The target is the glycine cleavage system H protein from Chitinophaga.

Target sequence: MKILPVSRPRISFTPNHEWIDFNGSVGFVGISAYRLRGIESITTIKWYNPKGIVDKGTVIAEIHTSDQIIPLLAPVSCKYLGQNQKLSGNLNLILESPQDKGWLFFVTPLKFYNQEPLLSPESYQRVIRAEMTSKLS

Starting minibinder sequence: QFNFANFYFLSAKRIMKIDNLLLYRVLVEDKKTGKIRTRYALVEYDDDDYTDEEIIAALRKAYEQ

This is the structural model for those sequences.
């Protein structure tokens, strides 16, 4: 038997508003609170359930809300492990706790994922502030 | 490459099997802060009949190095 490598604990973001929380050999993935702002309800999630290894940007699911469909993409090249089982019967958890209990799926990143750029929390805050300012002007 | 050294191992539980991977939820104590934290470890197996107890012992040994 072989114990797989573990990552440094950290959280990172994509420009598509996914976050990934690295925890040991796995990463938990969800959608940022900023992306979900103003959404009143989640009606369903369409899961694609890919088998095995996926490339960064592969569509994992579609989140169907009261007024839009949000695609959920793999934030890094990874092996897909599964979805949050607590959501089956409480989809509102995604809106109530988007960056904690409302995580959507989890993965084990491929060993080359550190060559795929992700945003630190600080860089992500700058991105969304610039986006808000651009829309006001 | 293994970030085990900063934690005391407290316990582990198998929570999932995915293909040839076993997922363990590991309860650890941060050596610097004393805080209890949850970590996740994957163990790859090759059809050997390792018991949960044997795998957990290997995980503990990895933390105690």
């Amino acid at each position: 038997m072989k114990i797989l490598p573990v990552s440094r604990p950290r959280i990172s973001f994509t420009p598509n508003h996914e976050w990934i929380d690295f925890n040991g050999s796995v990463g938990f993935v969800g959608i940022s609170a900023y992306r979900l702002r103003g959404i009143e309800s989640i009606t369903t999630i369409k899961w694609y359930n890919p088998k095995g290894i996926v490339d960064k940007g592969t569509v994992i699911a579609e989140i169907h809300t009261s007024d839009q469909i949000i695609p959920l993409l793999a934030p890094v090249s990874c092996k897909y492990l599964g979805q949050n089982q607590k959501l089956s019967g409480n989809l509102n958890l995604i809106l109530e706790s988007p960056q904690d209990k409302g995580w959507l799926f989890f993965v084990t990143p491929l060993k080359f994922y550190n060559q795929e750029p992700l945003l630190s929390p600080e860089s992500y805050q700058r991105v969304i502030r610039a986006e808000m300012t651009s829309k006001l002007s | 490459q293994f970030n085990f050294a900063n934690f005391y191992f407290l316990s582990a539980k198998r929570i999932m099997k995915i293909d040839n991977l076993l997922l363990y939820r590991v309860l650890v104590e941060d050596k610097k802060t004393g805080k209890i934290r949850t970590r996740y470890a994957l163990v790859e197996y090759d059809d050997d009949d390792y018991t949960d107890e044997e795998i957990i012992a290997a995980l503990r040994k990895a933390y105690e190095q």

All structures and binding effects described here are computational predictions, not experimental measurements.

## Trial 1: Positions 50 and 55

Our model suggests that Y50M + I55L hinders recognition of the target. In the starting design, the binder's loop residue Tyr50 and helix residue Ile55 both rest against target Met1. The variant cannot be placed reliably on the target, so its contacts are unknown. Reshaping both side chains may spoil the fit around this methionine, though neither replacement is tested alone. The starting design remains the current lead.

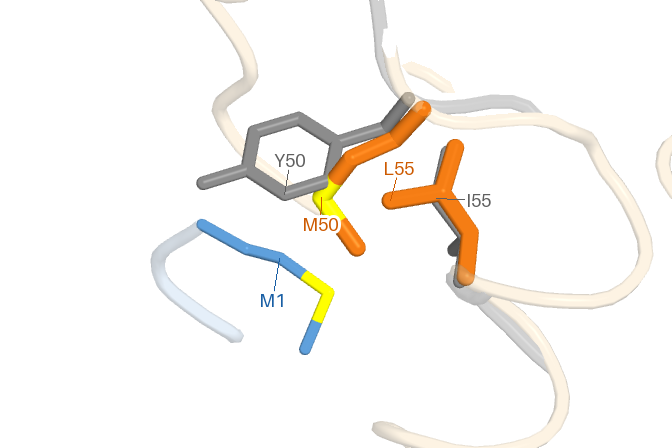
Y50M + I55L beside target Met1, with old side chains in gray, new ones in orange and target residues in blue. Only one of the repeated predictions is pictured each time, with dashes for its possible hydrogen bonds; the text follows the consensus of the predictions, so the two can differ.

## Trial 2: Positions 16, 18, 38 and 43

The likely effect of M16W + I18W + T38L + V43E is that predicted binding gets much weaker. Beforehand, binder Met16 and Ile18, on the first strand, lie against target Phe106 and Leu81, respectively. On the third strand, Thr38 makes a backbone hydrogen bond to target Asn23, and Val43 meets target Met1. No dependable complex emerges afterwards. The tryptophans may be too bulky, or the glutamate poorly suited to a nonpolar neighbour. The set is discarded.

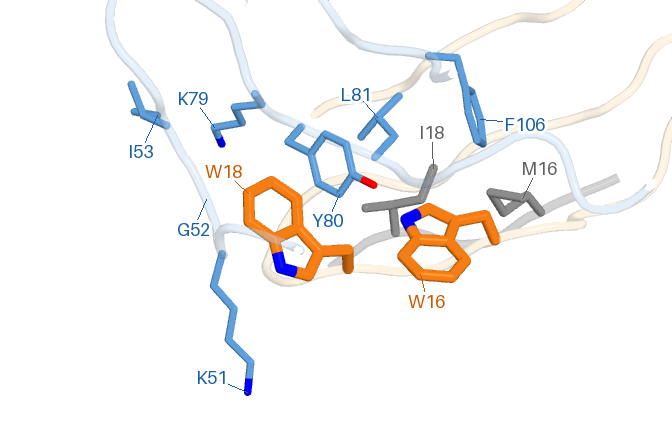
M16W + I18W, with target residues including Lys79, Leu81 and Phe106.

## Trial 3: Positions 3 and 36

With N3H + I36E, the binder is predicted to bind more strongly than the current lead. Its loop residue Asn3 only grazes target Val6, Ser7 and Arg8, whereas His3 settles against them, plausibly because the ring offers a broader surface. Position 36, on the third strand, has no persistent contact in either form. The contacts point to the histidine without isolating its effect, and both replacements are carried forward.

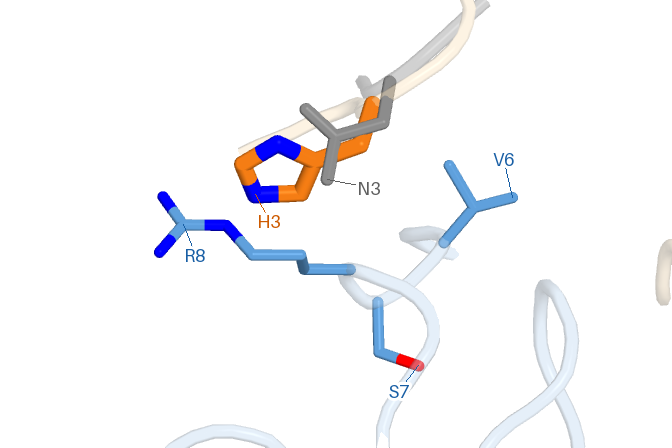
N3H beside target Val6, Ser7 and Arg8.

## Trial 4: Positions 23 and 40

As a result of L23M + Y40R, computed affinity decreases sharply. On the binder's second strand, Met23 meets target Phe106 as leucine does. On the third, Arg40 retains the tyrosine's backbone pairing with target Ser25 and its contact with Val26 and Phe28, but exchanges packing against Asn23 for a backbone hydrogen bond. Binder Arg39 also loses target Pro9. One possible cost is a charge standing in for an aromatic ring on a hydrophobic patch. Neither replacement is kept.

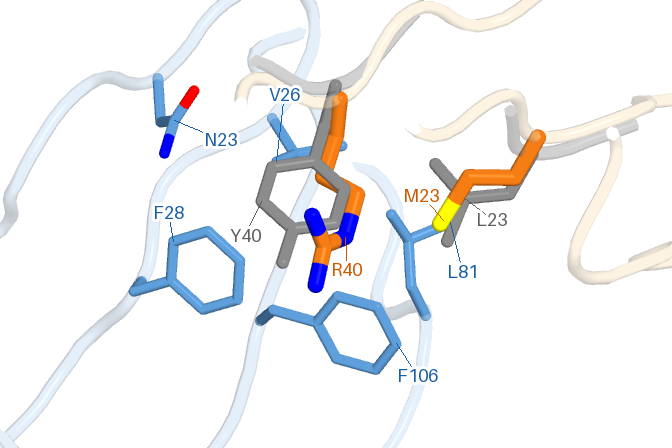
L23M + Y40R, with target Asn23, Val26, Phe28, Leu81 and Phe106.

## Trial 5: Positions 4, 20, 39 and 44

After F4Y + N20D + R39M + E44V, modelled binding improves. The binder's Tyr4 keeps the contact with target Val6 and adds Pro9, while position 39 shifts from Pro9 to Val6, a suitable nonpolar partner for methionine. Val44 preserves the backbone pairing with target Lys2 and now also leans against it. Loop position 20 stays uninvolved.

Elsewhere, binder Tyr63 gains packing and a hydrogen bond to the backbone at target Val6, while His3 loses target Val6 and Ser7, and Met16 loses target Phe106. The benefit cannot be assigned to one replacement, and all four enter the current lead.

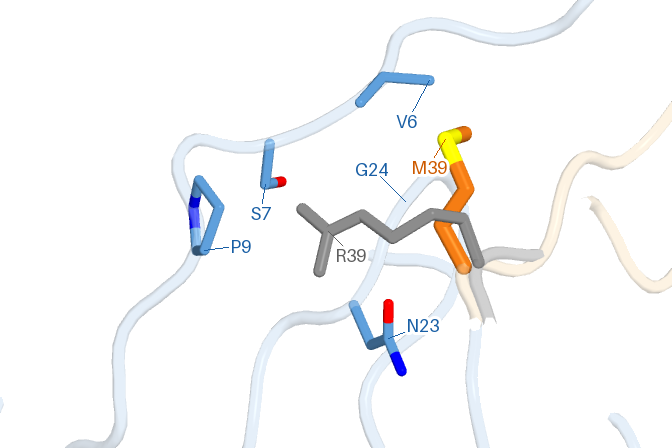
R39M, with target residues including Val6 and Pro9.

## Trial 6: Position 30

Once D30H is made, the binder is expected to grip the target more tightly than the current lead does. Neither residue at this second-strand position makes lasting contact with the target. Elsewhere, the binder's Ala62 and Tyr63 come to rest on target Ile3, and Tyr63 hydrogen-bonds to the backbone of target Leu4. Meanwhile, binder Tyr4 loses target Pro9, Met39 loses target Val6, and Leu42 loses its hydrogen bond to target Ser25. The effect appears indirect, and the contacts do not clearly explain it. His30 is retained.

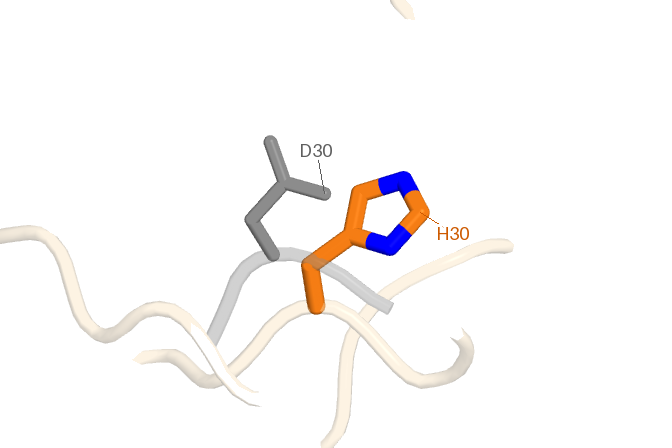
D30H, with no target residue near enough to draw.

## Trial 7: Positions 23, 29, 55 and 62

Our model suggests that L23F + E29Q + I55V + A62K enhances recognition of the target. Binder Phe23 reaches target Val26 as well as Phe106, so its ring may cover this hydrophobic patch more fully. In the helix, Val55 still meets target Met1, while Lys62 only brushes target Ile3. Position 29 remains outside the interface.

Binder Tyr4 gains packing and a hydrogen bond to the backbone at target Ser7, and Met39 regains target Val6, although Tyr63 gives up target Ile3 and Leu4. Phe23 is a plausible but unproven contributor, and the whole set is carried forward.

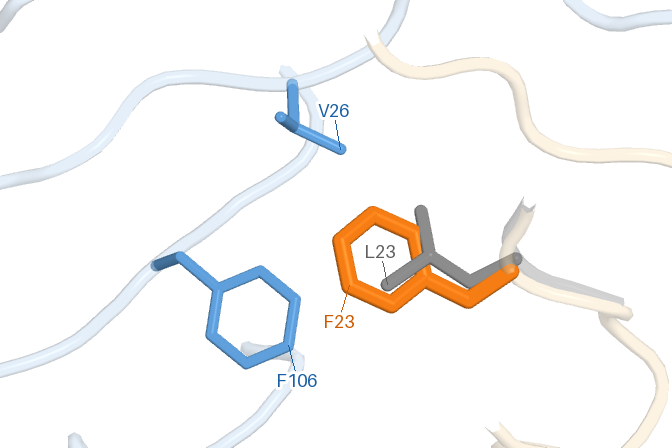
L23F beside target Val26 and Phe106.

## Trial 8: Position 16

The likely effect of M16Q is that predicted binding gets neither stronger nor weaker. Binder Met16 by now only skims target Gln85, and glutamine finds no regular partner. Binder Lys62 gains a hydrogen bond to the backbone of target Ile3, without evident benefit. Position 16 seems peripheral in this background, and the current lead keeps its methionine.

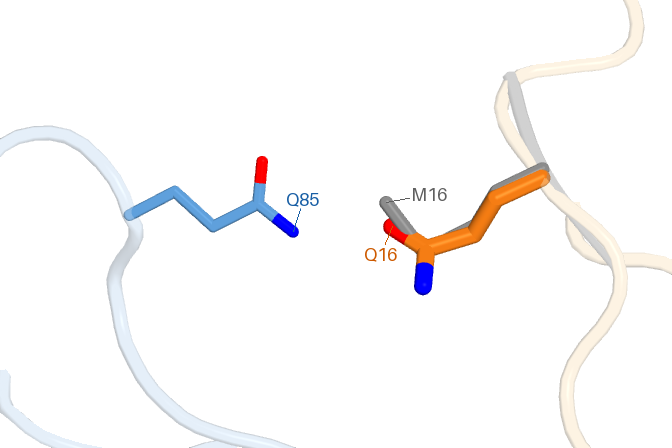
M16Q near target Gln85.

## Trial 9: Positions 1, 19, 21 and 59

With Q1R + D19N + L21K + L59N, the binder is predicted to bind far more weakly. In the current lead, Asp19 forms a salt bridge with target Lys79, Leu21 lies against target Leu4 and Lys79, Leu59 covers target Ile3, and Gln1 scarcely reaches target Arg8. The variant has no trustworthy bound arrangement. Removing the negative charge while adding a positive one near Lys79 probably hurts, as may the loss of both leucines. The set is dropped.

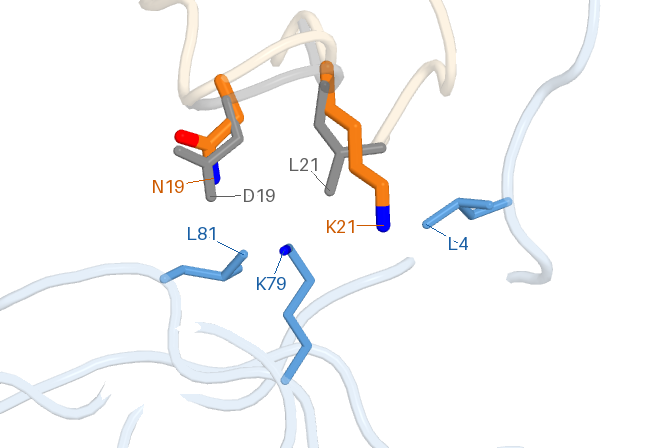
D19N + L21K overlaid on the earlier design's pose, with target Leu4, Lys79 and Leu81.

## Trial 10: Positions 5 and 61

Following A5S + K61E, computed affinity holds. Neither the binder's loop position 5 nor its helix position 61 engages the target consistently, before or after. This may be why an added hydroxyl and a charge reversal make so little difference together. The current lead is unchanged.

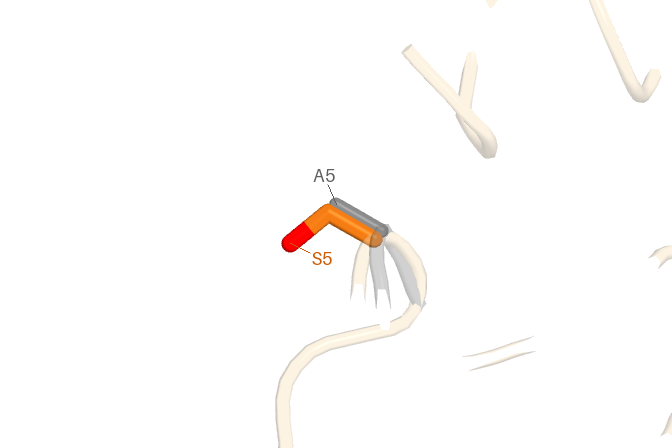
A5S, with no target residue within drawing range.

## Trial 11: Position 1

After Q1N, modelled binding remains comparable. The binder's terminal Gln1 has only a glancing contact with target Arg8, and the shorter asparagine makes no stable contact at all. So marginal an interaction apparently contributes little. The replacement is not adopted.

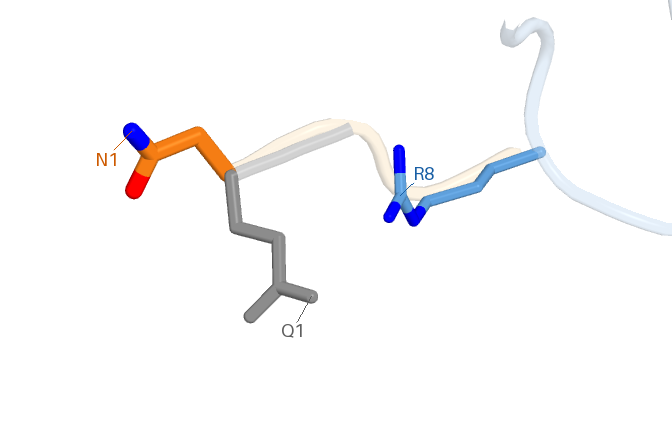
Q1N near target Arg8.

## Trial 12: Positions 3, 16, 44 and 45

Once H3N + M16K + V44E + Y45D is made, the binder is expected to grip about as tightly as the current lead does. Binder His3 no longer holds the target consistently, nor does Asn3 or either residue at position 45. Lys16 trades a faint contact with target Gln85 for one with Phe106. Glu44 keeps the backbone pairing and packing with target Lys2 and adds Leu4, while Tyr4 and Phe23 lose packing against target Ser7 and Val26, respectively. Position 44 may tolerate the change because its hydrogen bond uses the main chain. The current lead stands.

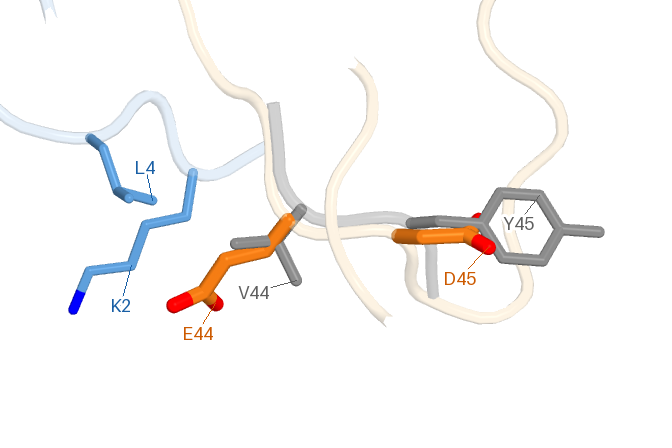
V44E + Y45D, with target Lys2 and Leu4.

## Trial 13: Positions 18, 40, 42 and 44

Our model suggests that I18A + Y40N + L42G + V44E severely hinders recognition of the target. In the current lead, Ile18 covers target Leu81 and Phe106, Tyr40 covers target Asn23, Val26 and Phe28, and Leu42 sits among target Leu4, Ser25, Val26 and Thr108. The variant's placement is uncertain. Shrinking these side chains probably removes central hydrophobic packing, and glycine may loosen the strand that pairs with the target. Glu44, tolerated in trial 12, is a less likely cause. None is retained.

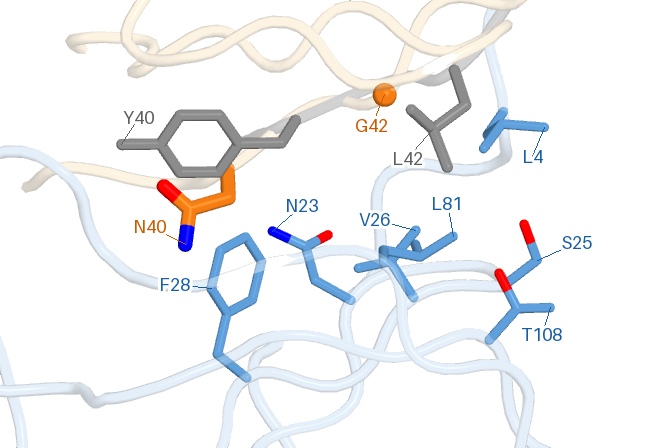
Y40N + L42G, with target residues including Leu4, Val26, Phe28 and Thr108.

## Trial 14: Positions 4, 42, 54 and 58

The likely effect of Y4Q + L42A + E54M + A58E is that predicted binding gets much weaker. Beforehand, binder Tyr4 engages target Val6 and Ser7, Leu42 bridges target Leu4 and the Val26 patch, and Ala58 abuts target Met1, which Glu54 hardly reaches. No convincing complex is obtained. Alanine may leave a cavity at position 42, but the lost ring at 4 or the new charge at 58 could also matter. The variant is set aside.

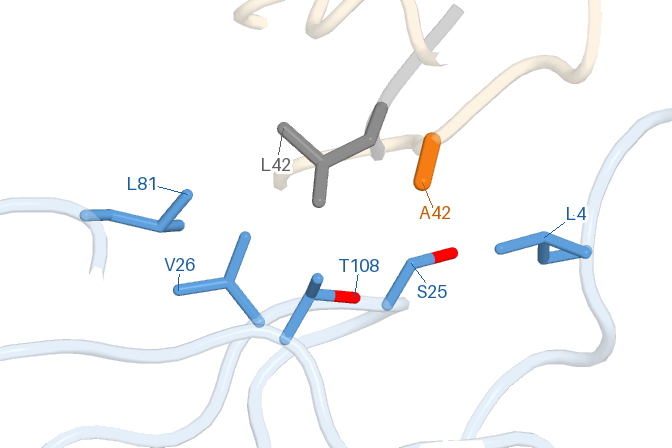
L42A, with target Leu4, Ser25, Val26, Leu81 and Thr108.

## Trial 15: Positions 20, 23, 39 and 63

With D20N + F23L + M39Q + Y63F, the binder is predicted to bind far more weakly than the current lead. Its Leu23 keeps target Phe106 but loses Val26. Gln39 leaves target Val6 and merely skirts Asn23 and Gly24, Phe63 also loses Val6, and position 20 remains uninvolved. Binder Tyr50 gains a hydrogen bond to the backbone of target Met1, and Lys62 settles on target Ile3. These gains seemingly cannot offset the thinner nonpolar coverage of the target's valines, and the set is rejected.

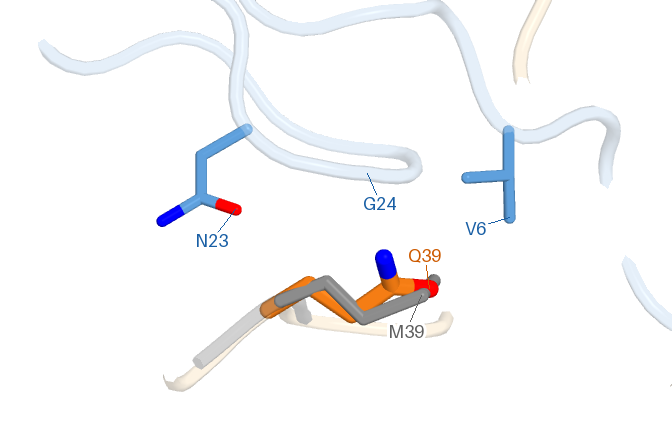
M39Q, with target Val6, Asn23 and Gly24.

## Trial 16: Positions 16, 40, 42 and 58

As a result of M16L + Y40T + L42R + A58Y, computed affinity decreases greatly. Binder Met16 is marginal beforehand, but Tyr40 and Leu42 both lie on target Val26, and Ala58 on target Met1. The new contacts cannot be established. Threonine probably covers less surface than tyrosine, arginine brings charge to a largely nonpolar site, and Tyr58 may crowd the target's methionine. The current lead is kept.

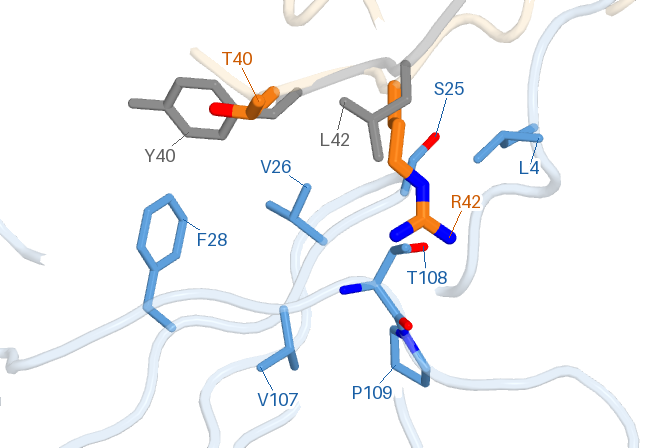
Y40T + L42R overlaid on the earlier design's pose, with target residues including Leu4, Val26, Phe28 and Thr108.

## The resulting design and the target's preferences

The best design overall comes from trial 7 and is predicted to bind far better than the start, with a confidently modelled interface. It carries N3H + F4Y + N20D + L23F + E29Q + D30H + I36E + R39M + E44V + I55V + A62K.

Final sequence: QFHYANFYFLSAKRIMKIDDLLFYRVLVQHKKTGKERTMYALVVYDDDDYTDEEVIAALRKKYEQ

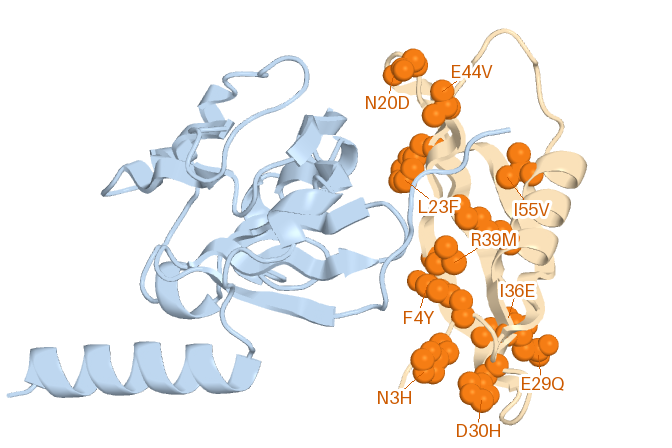
The final complex, with the target in pale blue, the binder in pale orange and side chains that differ from the start as orange spheres.

The predictions favor a binder whose third strand pairs with the backbone of target Ser25, Leu4 and Lys2 through positions 40, 42 and 44. Hydrophobic side chains surround this pairing: aromatic Tyr40 and Phe23 and aliphatic Leu42 and Ile18 cover target Val26, Phe28, Leu81 and Phe106. Nearby, target Lys79 is matched by the binder's acidic Asp19 and nonpolar Leu21.

They also favor covering the target's N-terminal segment. Binder Val43, Tyr50, Val55 and the small Ala58 surround target Met1, Leu59 meets target Ile3, and Tyr4, Met39 and Tyr63 gather at target Val6.

Binder positions 1, 5, 16 and 61 and the side chain at 44 appear more permissive. Although the evidence comes from combined replacements, the predictions argue against small or charged residues at 40 and 42, against shifting the charge near target Lys79 toward positive, and against uncovering target Val6 and Val26.